# Designing a minibinder for a histidine kinase/HSP90-like ATPase domain

The target is a histidine kinase/HSP90-like ATPase domain-containing protein from Streptosporangiaceae.

Target sequence: MTSAPFELRCPVSADLSAIRDLVNHCGRRGGLSGERLNDLVLAVNEAVTNVLDHGGREGLVIARTHSEGITVSISDTGGGLSAAHLAAARSDPSGARGFGLWVIQHLCDEVTVEQTGHGSVLHLHRRPAPVPPLHPSAGRHEPHADADPVA

Starting binder: MSEFREESRASYSDYTDTLLLRIYSRLLKKFLEVFAEEAEEEGEEVDEEELRRREERFREYIRYRLRRNRLR

Structure prediction before any mutation:
């Protein structure tokens, strides 16, 4: 599964349940479940709603698995979202314009934005929780793996 | 084979008001904690009236998003 990346795509649209289904499916394939997956689904729902509300109307949602988890990318052909907007919302989310971006940033492990010739692309990253071993293999750890902090 | 069967059986209706309220409640708590932490870092007492205004604005945002979810 993780040896080959898995990707699903759909257009930005008002059919938010279809977009959430795509994110749920890709997220499960990438090892997400429970609260971590639900957080990502809400973040994507917020991001897509922002594209629709800003009047861009067109864009693409791409959900992609990789070795470090899941990235969902939402393009917006209309109003530009910038790294400065993300930074401002993260440090002071007061005011209506900052709540959506603040929420998105606190539901994901990392959020970045890139500018394109046709708008912006928001990247939402979420890591899966560690999977517990199926066997009780506590004795399989290396006996010493860290440096002596006093020496 | 199992992929197409899994897709056809999957229910993605976990996006409910109950789930959203749980997530948003956690986020609201964090939002107020950040405000309180900033006052502490500046050596100031938390302005309780401003805290209440921030809470009310975030709760208004939550209500707006829940209403929009019900229309979908």
């Amino acid at each position: 599964m993780t040896s080959a990346p898995f990707e699903l795509r759909c257009p930005v649209s008002a059919d938010l349940s279809a977009i959430r289904d795509l994110v749920n499916h890709c997220g499960r394939r990438g090892g997400l479940s429970g609260e971590r997956l639900n957080d990502l689904v809400l973040a994507v729902n917020e991001a897509v709603t922002n594209v629709l509300d800003h009047g861009g109307r067109e864009g693409l949602v791409i959900a992609r698995t990789h070795s470090e988890g899941i990235t969902v990318s939402i393009s917006d052909t209309g109003g530009g979202l910038s790294a400065a907007h993300l930074a401002a919302a993260r440090s002071d989310p007061s005011g209506a314009r900052g709540f959506g971006l603040w929420v998105i940033q606190h539901l994901c492990d990392e959020v970045t934005v890139e500018q394109t010739g046709h708008g912006s692309v928001l990247h939402l990253h979420r890591r899966p929780a560690p999977v517990p071993p199926l066997h009780p293999s506590a004795g399989r750890h290396e006996p010493h793996a860290d440096a002596d902090p006093v020496a | 084979m199992s992929e197409f069967r899994e897709e056809s059986r999957a229910s993605y209706s976990d996006y409910t008001d109950t789930l959203l309220l749980r997530i948003y409640s956690r986020l609201l708590k964090k939002f107020l904690e950040v405000f309180a932490e900033e006052a502490e870092e500046e050596g100031e007492e938390v302005d309780e009236e401003e805290l209440r205004r921030r809470e009310e604005r975030f709760r208004e945002y939550i209500r707006y998003r829940l209403r929009r979810n019900r229309l979908r």

Nothing here was measured experimentally: all structures and binding effects are computational predictions.

## Trial 1: R57F/R72I

The starting binder is the first template. Its R57 rests against target F99, and its R72 grazes target A14, D15 and L16. With both replaced, predicted affinity is lower, so the template stays. F57 still meets F99 and I72 lies against A14 and L16, so the contacts do not explain the drop.

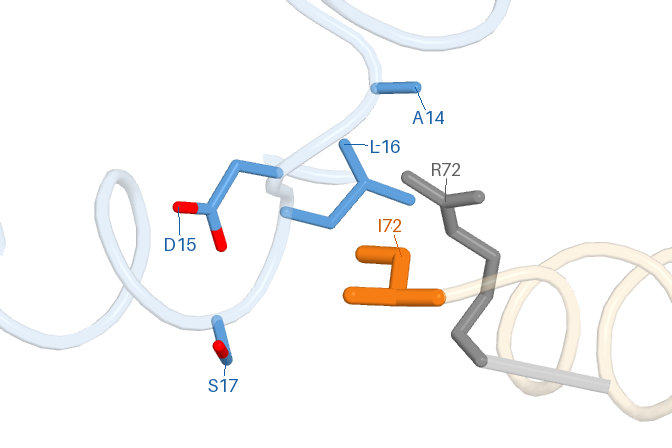
R72I near target A14, D15, L16 and S17, with the old side chain gray, the new one orange and target residues blue. These views use one predicted model apiece and draw its polar contacts as dashes; the text counts only contacts that most of the models share.

## Trial 2: R26Y/R65K

Binder R26 forms salt bridges with target E35 and D39, while R65 pairs with target E46 and leans on T49. The predicted effect is negative. K65 keeps the E46 bridge but leaves T49, and Y26 finds no lasting partner. Removing a positive charge from beside an acidic patch is a likely cost.

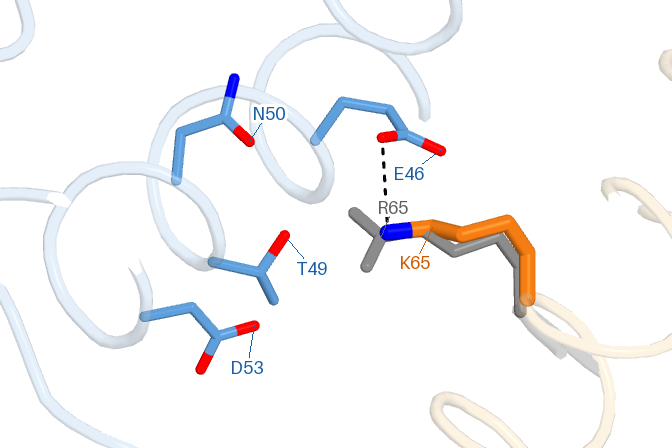
R65K with target E46, T49, N50 and D53.

## Trial 3: Y15K/R65Q

Binder Y15 lies across target R20, V41, L42 and N45, and R65 bridges to target E46. The pair is predicted to be tolerated, without displacing the template. K15 disengages, but Q65 hydrogen-bonds to E46, and binder N69 gains hydrogen bonds to R20 and N45. These polar links may offset the lost ring and charge.

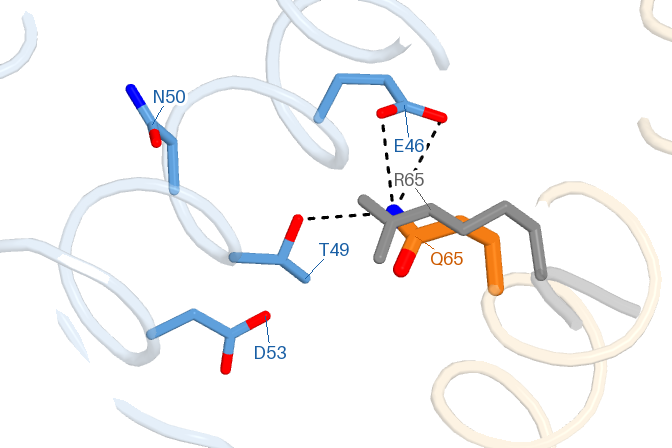
R65Q with target E46, T49, N50 and D53.

## Trial 4: K30L/F31W

Binder K30 touches target W102 and H106, and F31 sits against target P93, F99 and W102. Predicted affinity is about the same, and the template stays. Both new residues keep the old partners, suggesting that this largely nonpolar surface accepts different hydrocarbon shapes.

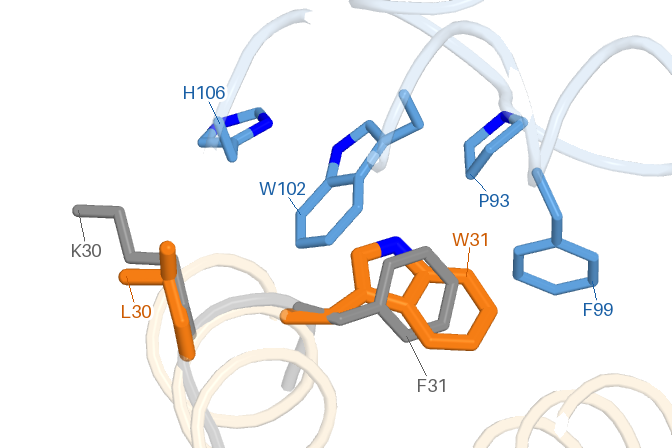
K30L and F31W with target P93, F99, W102 and H106.

## Trial 5: L20A/F31W

Binder L20 contacts target L42, while F31 meets target P93, F99 and W102. These replacements are predicted to be harmless, though they bring no gain and are not kept. W31 holds the same partners, and A20 only brushes L42. New contacts from binder I23 to target L107 and binder Y24 to target E46 may compensate.

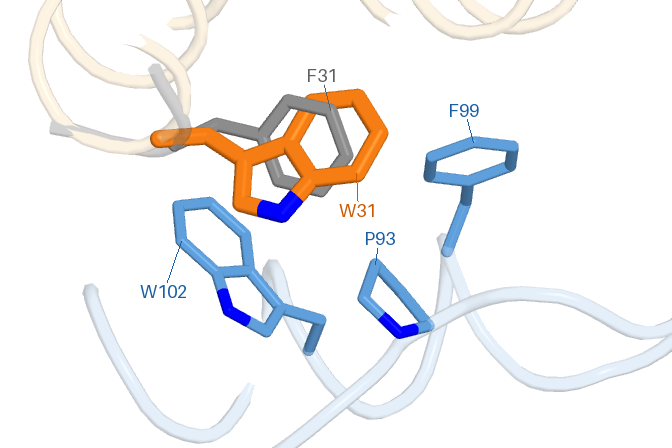
F31W with target P93, F99 and W102.

## Trial 6: K30S/F58L

Binder K30 lies along target W102 and H106, and F58 nestles against target F99 and W102. The result is a much poorer predicted binder. S30 reaches neither partner, and L58 keeps only F99. Both smaller side chains withdraw from W102, so covering that tryptophan probably matters.

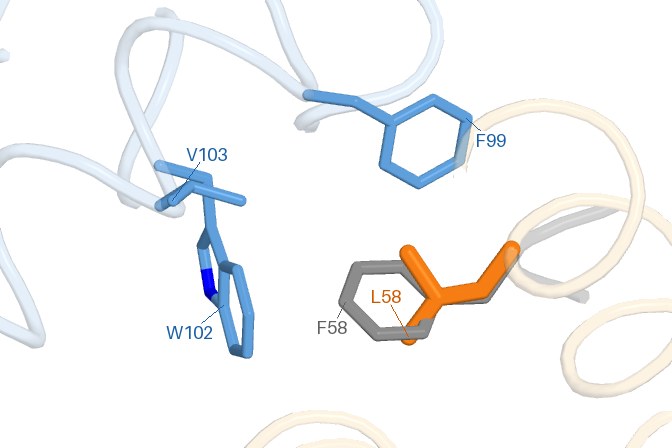
F58L with target F99, W102 and V103.

## Trial 7: R26T/R72L

Binder R26 pairs with target E35 and D39, while R72 skims target A14, D15 and L16. This combination is predicted to be harmful. Neither new residue holds on to the target. As in trial 2, the lost salt bridges are a plausible cause, since threonine is short and uncharged.

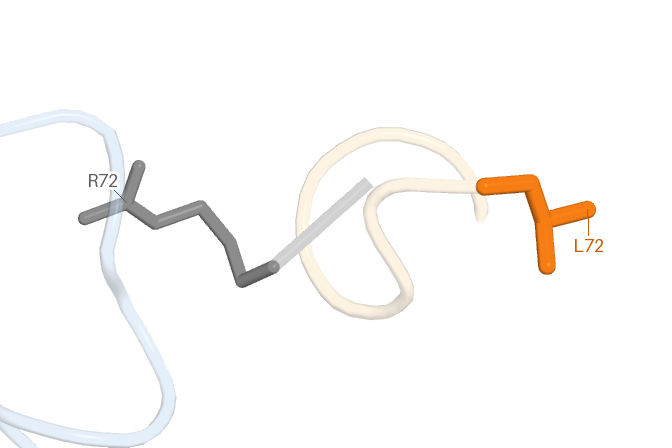
R72L, with the old binder overlaid on the new pose and no target residue near enough to draw.

## Trial 8: D14V/N69V

Binder D14 has no stable partner, and N69 lightly touches target R20. Predicted affinity is lower. V14 stays unengaged and V69 just reaches target N45, while binder Y12 and Y15 lose touch with target N24 and N45, respectively. The tolerated trial 3 lost those contacts too, so the cause is unclear.

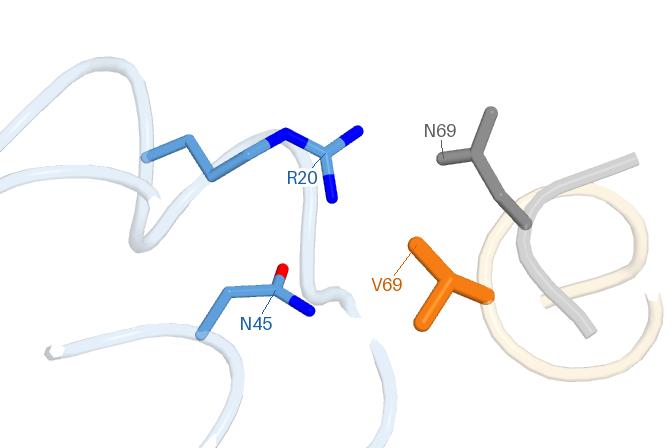
N69V with target R20 and N45.

## Trial 9: Y15R/R65P

Binder Y15 covers target R20, V41, L42 and N45, and R65 engages target E46 and T49. The predicted effect is strongly negative. The binder moves on the target, R15 has no firm contact, and P65 hardly reaches E46. Since lysine at 15 was tolerated, proline is the likelier culprit: it cannot hydrogen-bond to E46 and tends to disrupt helices.

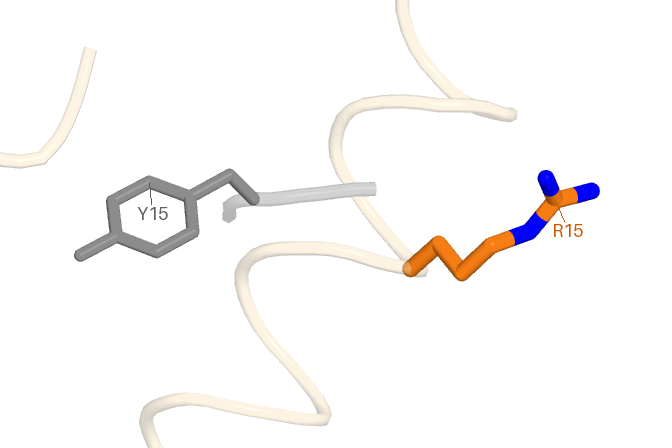
Y15R, with the old binder overlaid on the new pose and no target residue in drawing range.

## Trial 10: E3K/Y12G

Binder E3 makes no lasting contact, while Y12 rests on target D21 and N24. The predicted effect is neutral, leaving the template in place. Neither new residue engages, but binder N69 bonds to target N45 and binder R72 settles against target L16. The Y12 ring seems dispensable in this template.

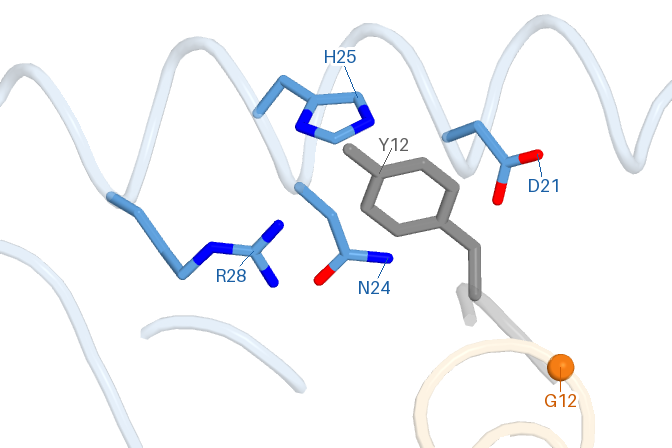
Y12G with target D21, N24, H25 and R28.

## Trial 11: Y12R/Y61H

Binder Y12 touches target D21 and N24. Y61 hydrogen-bonds to target E46 and lies against F99 and G100. The replacements are predicted to be tolerated but are not adopted. R12 finds no partner, while H61 gives up G100 and keeps E46 and F99. A smaller polar ring apparently does enough of tyrosine's job here.

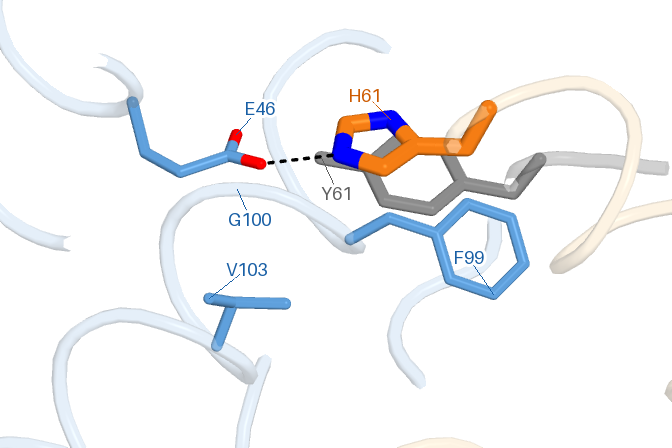
Y61H with target E46, F99, G100 and V103.

## Trial 12: R26K/L27F

Binder R26 bridges to target E35 and D39, and L27 fits among target W102, V103, H106 and L107. This pair is predicted to be severely damaging. K26 preserves both bridges, whereas F27 loses V103, and binder Y15 slips off target L42 and N45. The ring may be too bulky for the leucine's site, although the lysine could contribute.

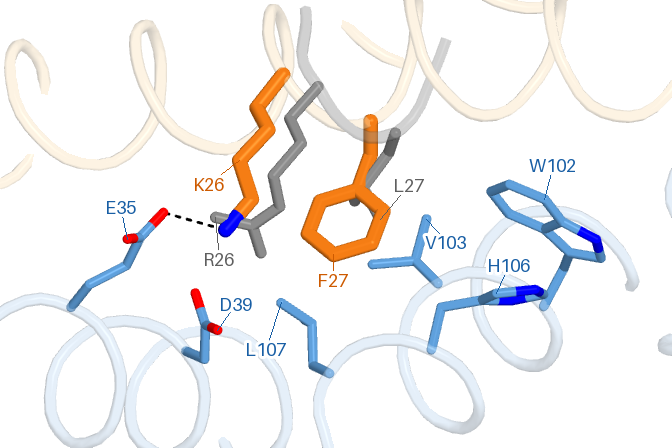
R26K and L27F with target E35, D39, W102, V103, H106 and L107.

## Trial 13: V34Q/Y64R

Binder V34 has no regular contact, and Y64 only grazes target D53. The predicted effect is positive, and this design becomes the template. Q34 just reaches target W102 and H106, R64 has no fixed partner, and binder Y61 adds target V103. Glutamine's reach or slightly closer packing may help, but these small changes do not clearly explain the gain.

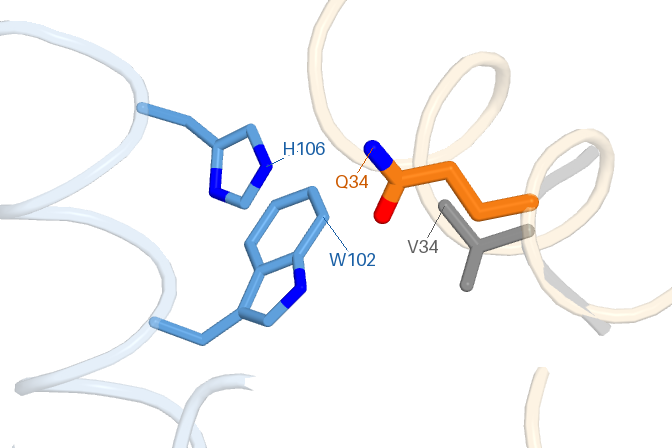
V34Q with target W102 and H106.

## Trial 14: F31L/R72E

In the new template, binder F31 contacts target P93, F99 and W102, while R72 is unengaged. Predicted affinity is higher, so both replacements enter the template. L31 keeps the same partners. E72 forms a salt bridge with target R20 and a hydrogen bond to the target S17 backbone. Binder Y12 also gains target R20, a backbone hydrogen bond to D21 and a bond to N38. Placing an acid beside R20 is an appealing explanation, though neither replacement was tried alone.

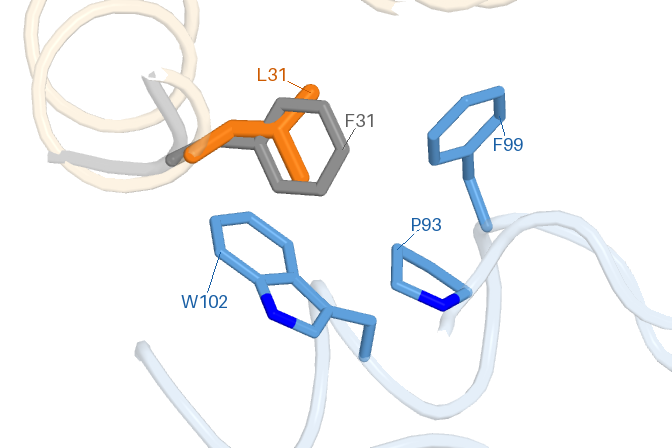
F31L with target P93, F99 and W102.

## Trial 15: L20F/F58Y

Binder L20 touches target L42, and F58 now contacts target F99, W102 and V103. The variant is a poorer predicted binder. F20 spreads over target R20, V41, L42 and N45, but Y58 retains only F99, and binder Y12 loses target R20, D21 and N24. The added hydroxyl may suit the nonpolar site poorly, or F20 may crowd the binder's loop.

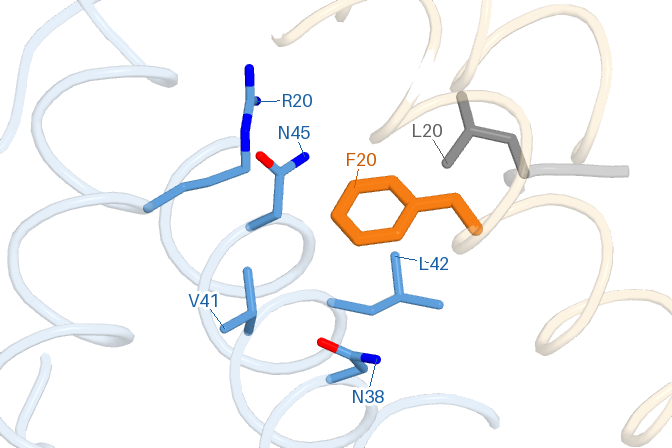
L20F with target R20, N38, V41, L42 and N45, the old binder overlaid on the new pose.

## Trial 16: R52Q/Y61H

Binder R52 has no consistent partner. Y61 bonds to target E46 and now touches F99, G100 and V103. The pair is predicted to be damaging. Q52 stays unengaged, H61 keeps only E46 and F99, and binder Y12 again loses target R20, D21 and N24. Histidine was tolerated in trial 11, so either this template relies more on tyrosine's reach or R52Q carries a cost.

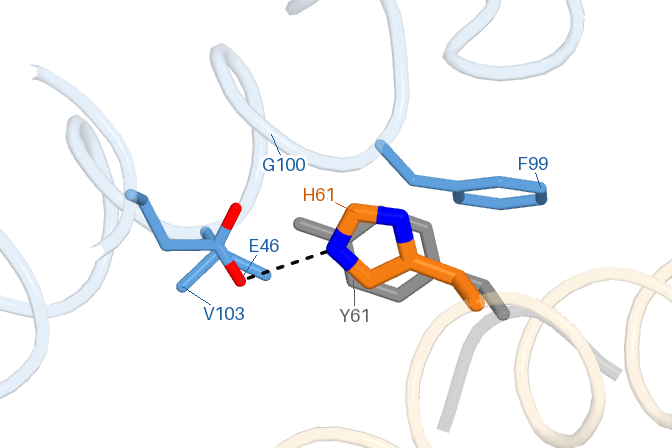
Y61H with target E46, F99, G100 and V103.

## Trial 17: Y12H/F58N

Binder Y12 engages target R20, D21, N24, N38 and V41, while F58 meets target F99, W102 and V103. Predicted affinity is far lower. The binder changes position, H12 detaches, N58 keeps only F99, and binder Y15 loses target R20, V41 and L42. Every replacement at 58 has surrendered W102, which points to that position, although Y12 now has more to lose as well.

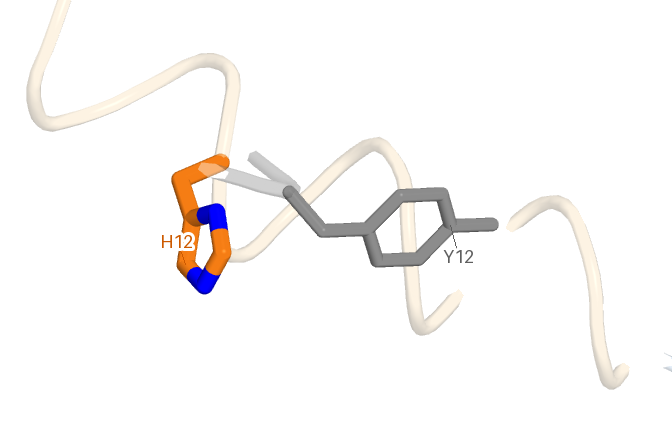
Y12H, with the old binder overlaid on the new pose and no target residue close enough to show.

## Trial 18: R57M/R65L

Binder R57 rests on target F99, and R65 forms its salt bridge with target E46. The change is predicted to be very harmful. M57 keeps F99 and adds target S94, while L65 touches E46 without bonding to it. Binder Y12 loses target R20, D21 and N38. Covering a carboxylate with a nonpolar side chain is probably costly.

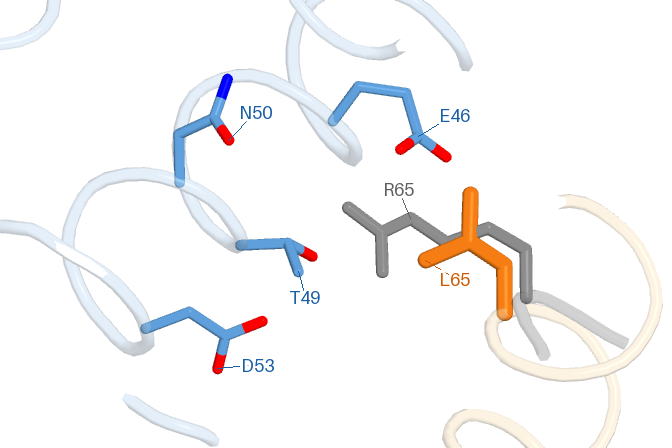
R65L with target E46, T49, N50 and D53.

## Trial 19: K30L/R65Y

Binder K30 lies against target W102, and R65 pairs with target E46. Predicted affinity falls sharply. L30 keeps W102. Y65 touches target L42 and E46 but hydrogen-bonds to N45, and binder Y12 loses target D21, N24 and N38. K30L was tolerated in trial 4, so the missing polar link from 65 to E46 is the likelier cause.

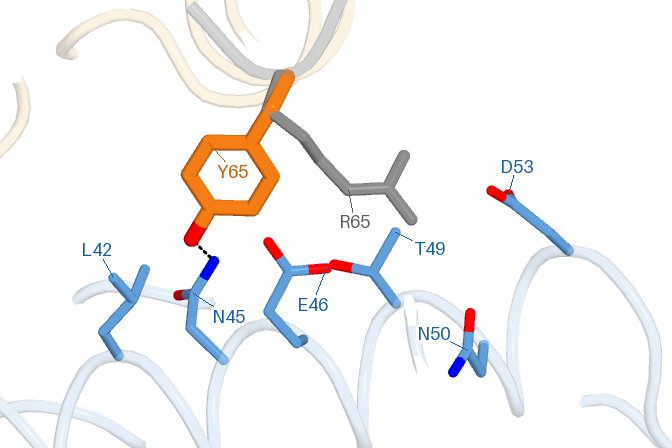
R65Y with target L42, N45, E46, T49, N50 and D53.

## The final design

The best predicted binder is the design from trial 14, which carries F31L/V34Q/Y64R/R72E.

Final binder: MSEFREESRASYSDYTDTLLLRIYSRLLKKLLEQFAEEAEEEGEEVDEEELRRREERFREYIRRRLRRNRLE

Its interface is modelled with confidence. In this structure, binder Q34 hydrogen-bonds to target W102 and the backbone of target R90.

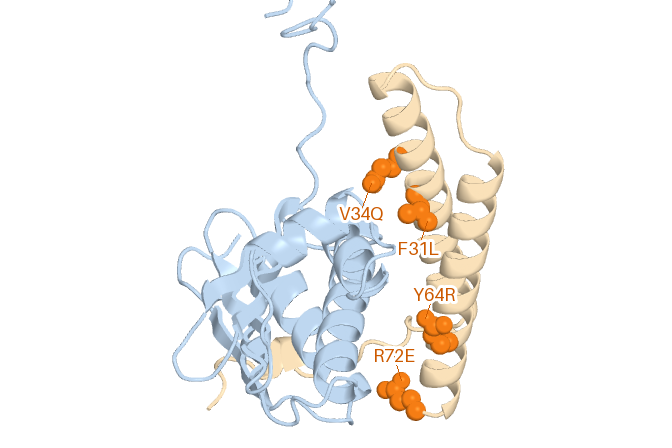
The final complex, with the target pale blue, the binder pale orange and side chains that differ from the start as orange spheres.

## What this target wants from a binder

Because replacements came in pairs, these preferences are inferences. The predictions favor close nonpolar cover of target F99, W102 and V103, using leucine at binder 27, phenylalanine at 58 and tyrosine at 61, which also bonds to target E46. Position 31 accepts several large hydrophobic residues, and 30 seems to need enough length to reach W102. Binder L20, I23 and Y24 cover target L42.

Around this core, the predictions favor matching polar partners: arginine at binder 26 for target E35 and D39, and a side chain at 65 that bonds to target E46, with arginine the safest choice and glutamine tolerated. The improved designs add glutamine at 34 near target W102 and glutamate at 72 beside target R20, together with R64 and L31. The loop tyrosines at 12 and 15 look replaceable in the starting binder, though Y12 may matter more in the final one.

The predictions argue against leucine, tyrosine or proline at binder 65, uncharged residues at 26, a bulky ring at 27, and smaller or more polar residues at 58.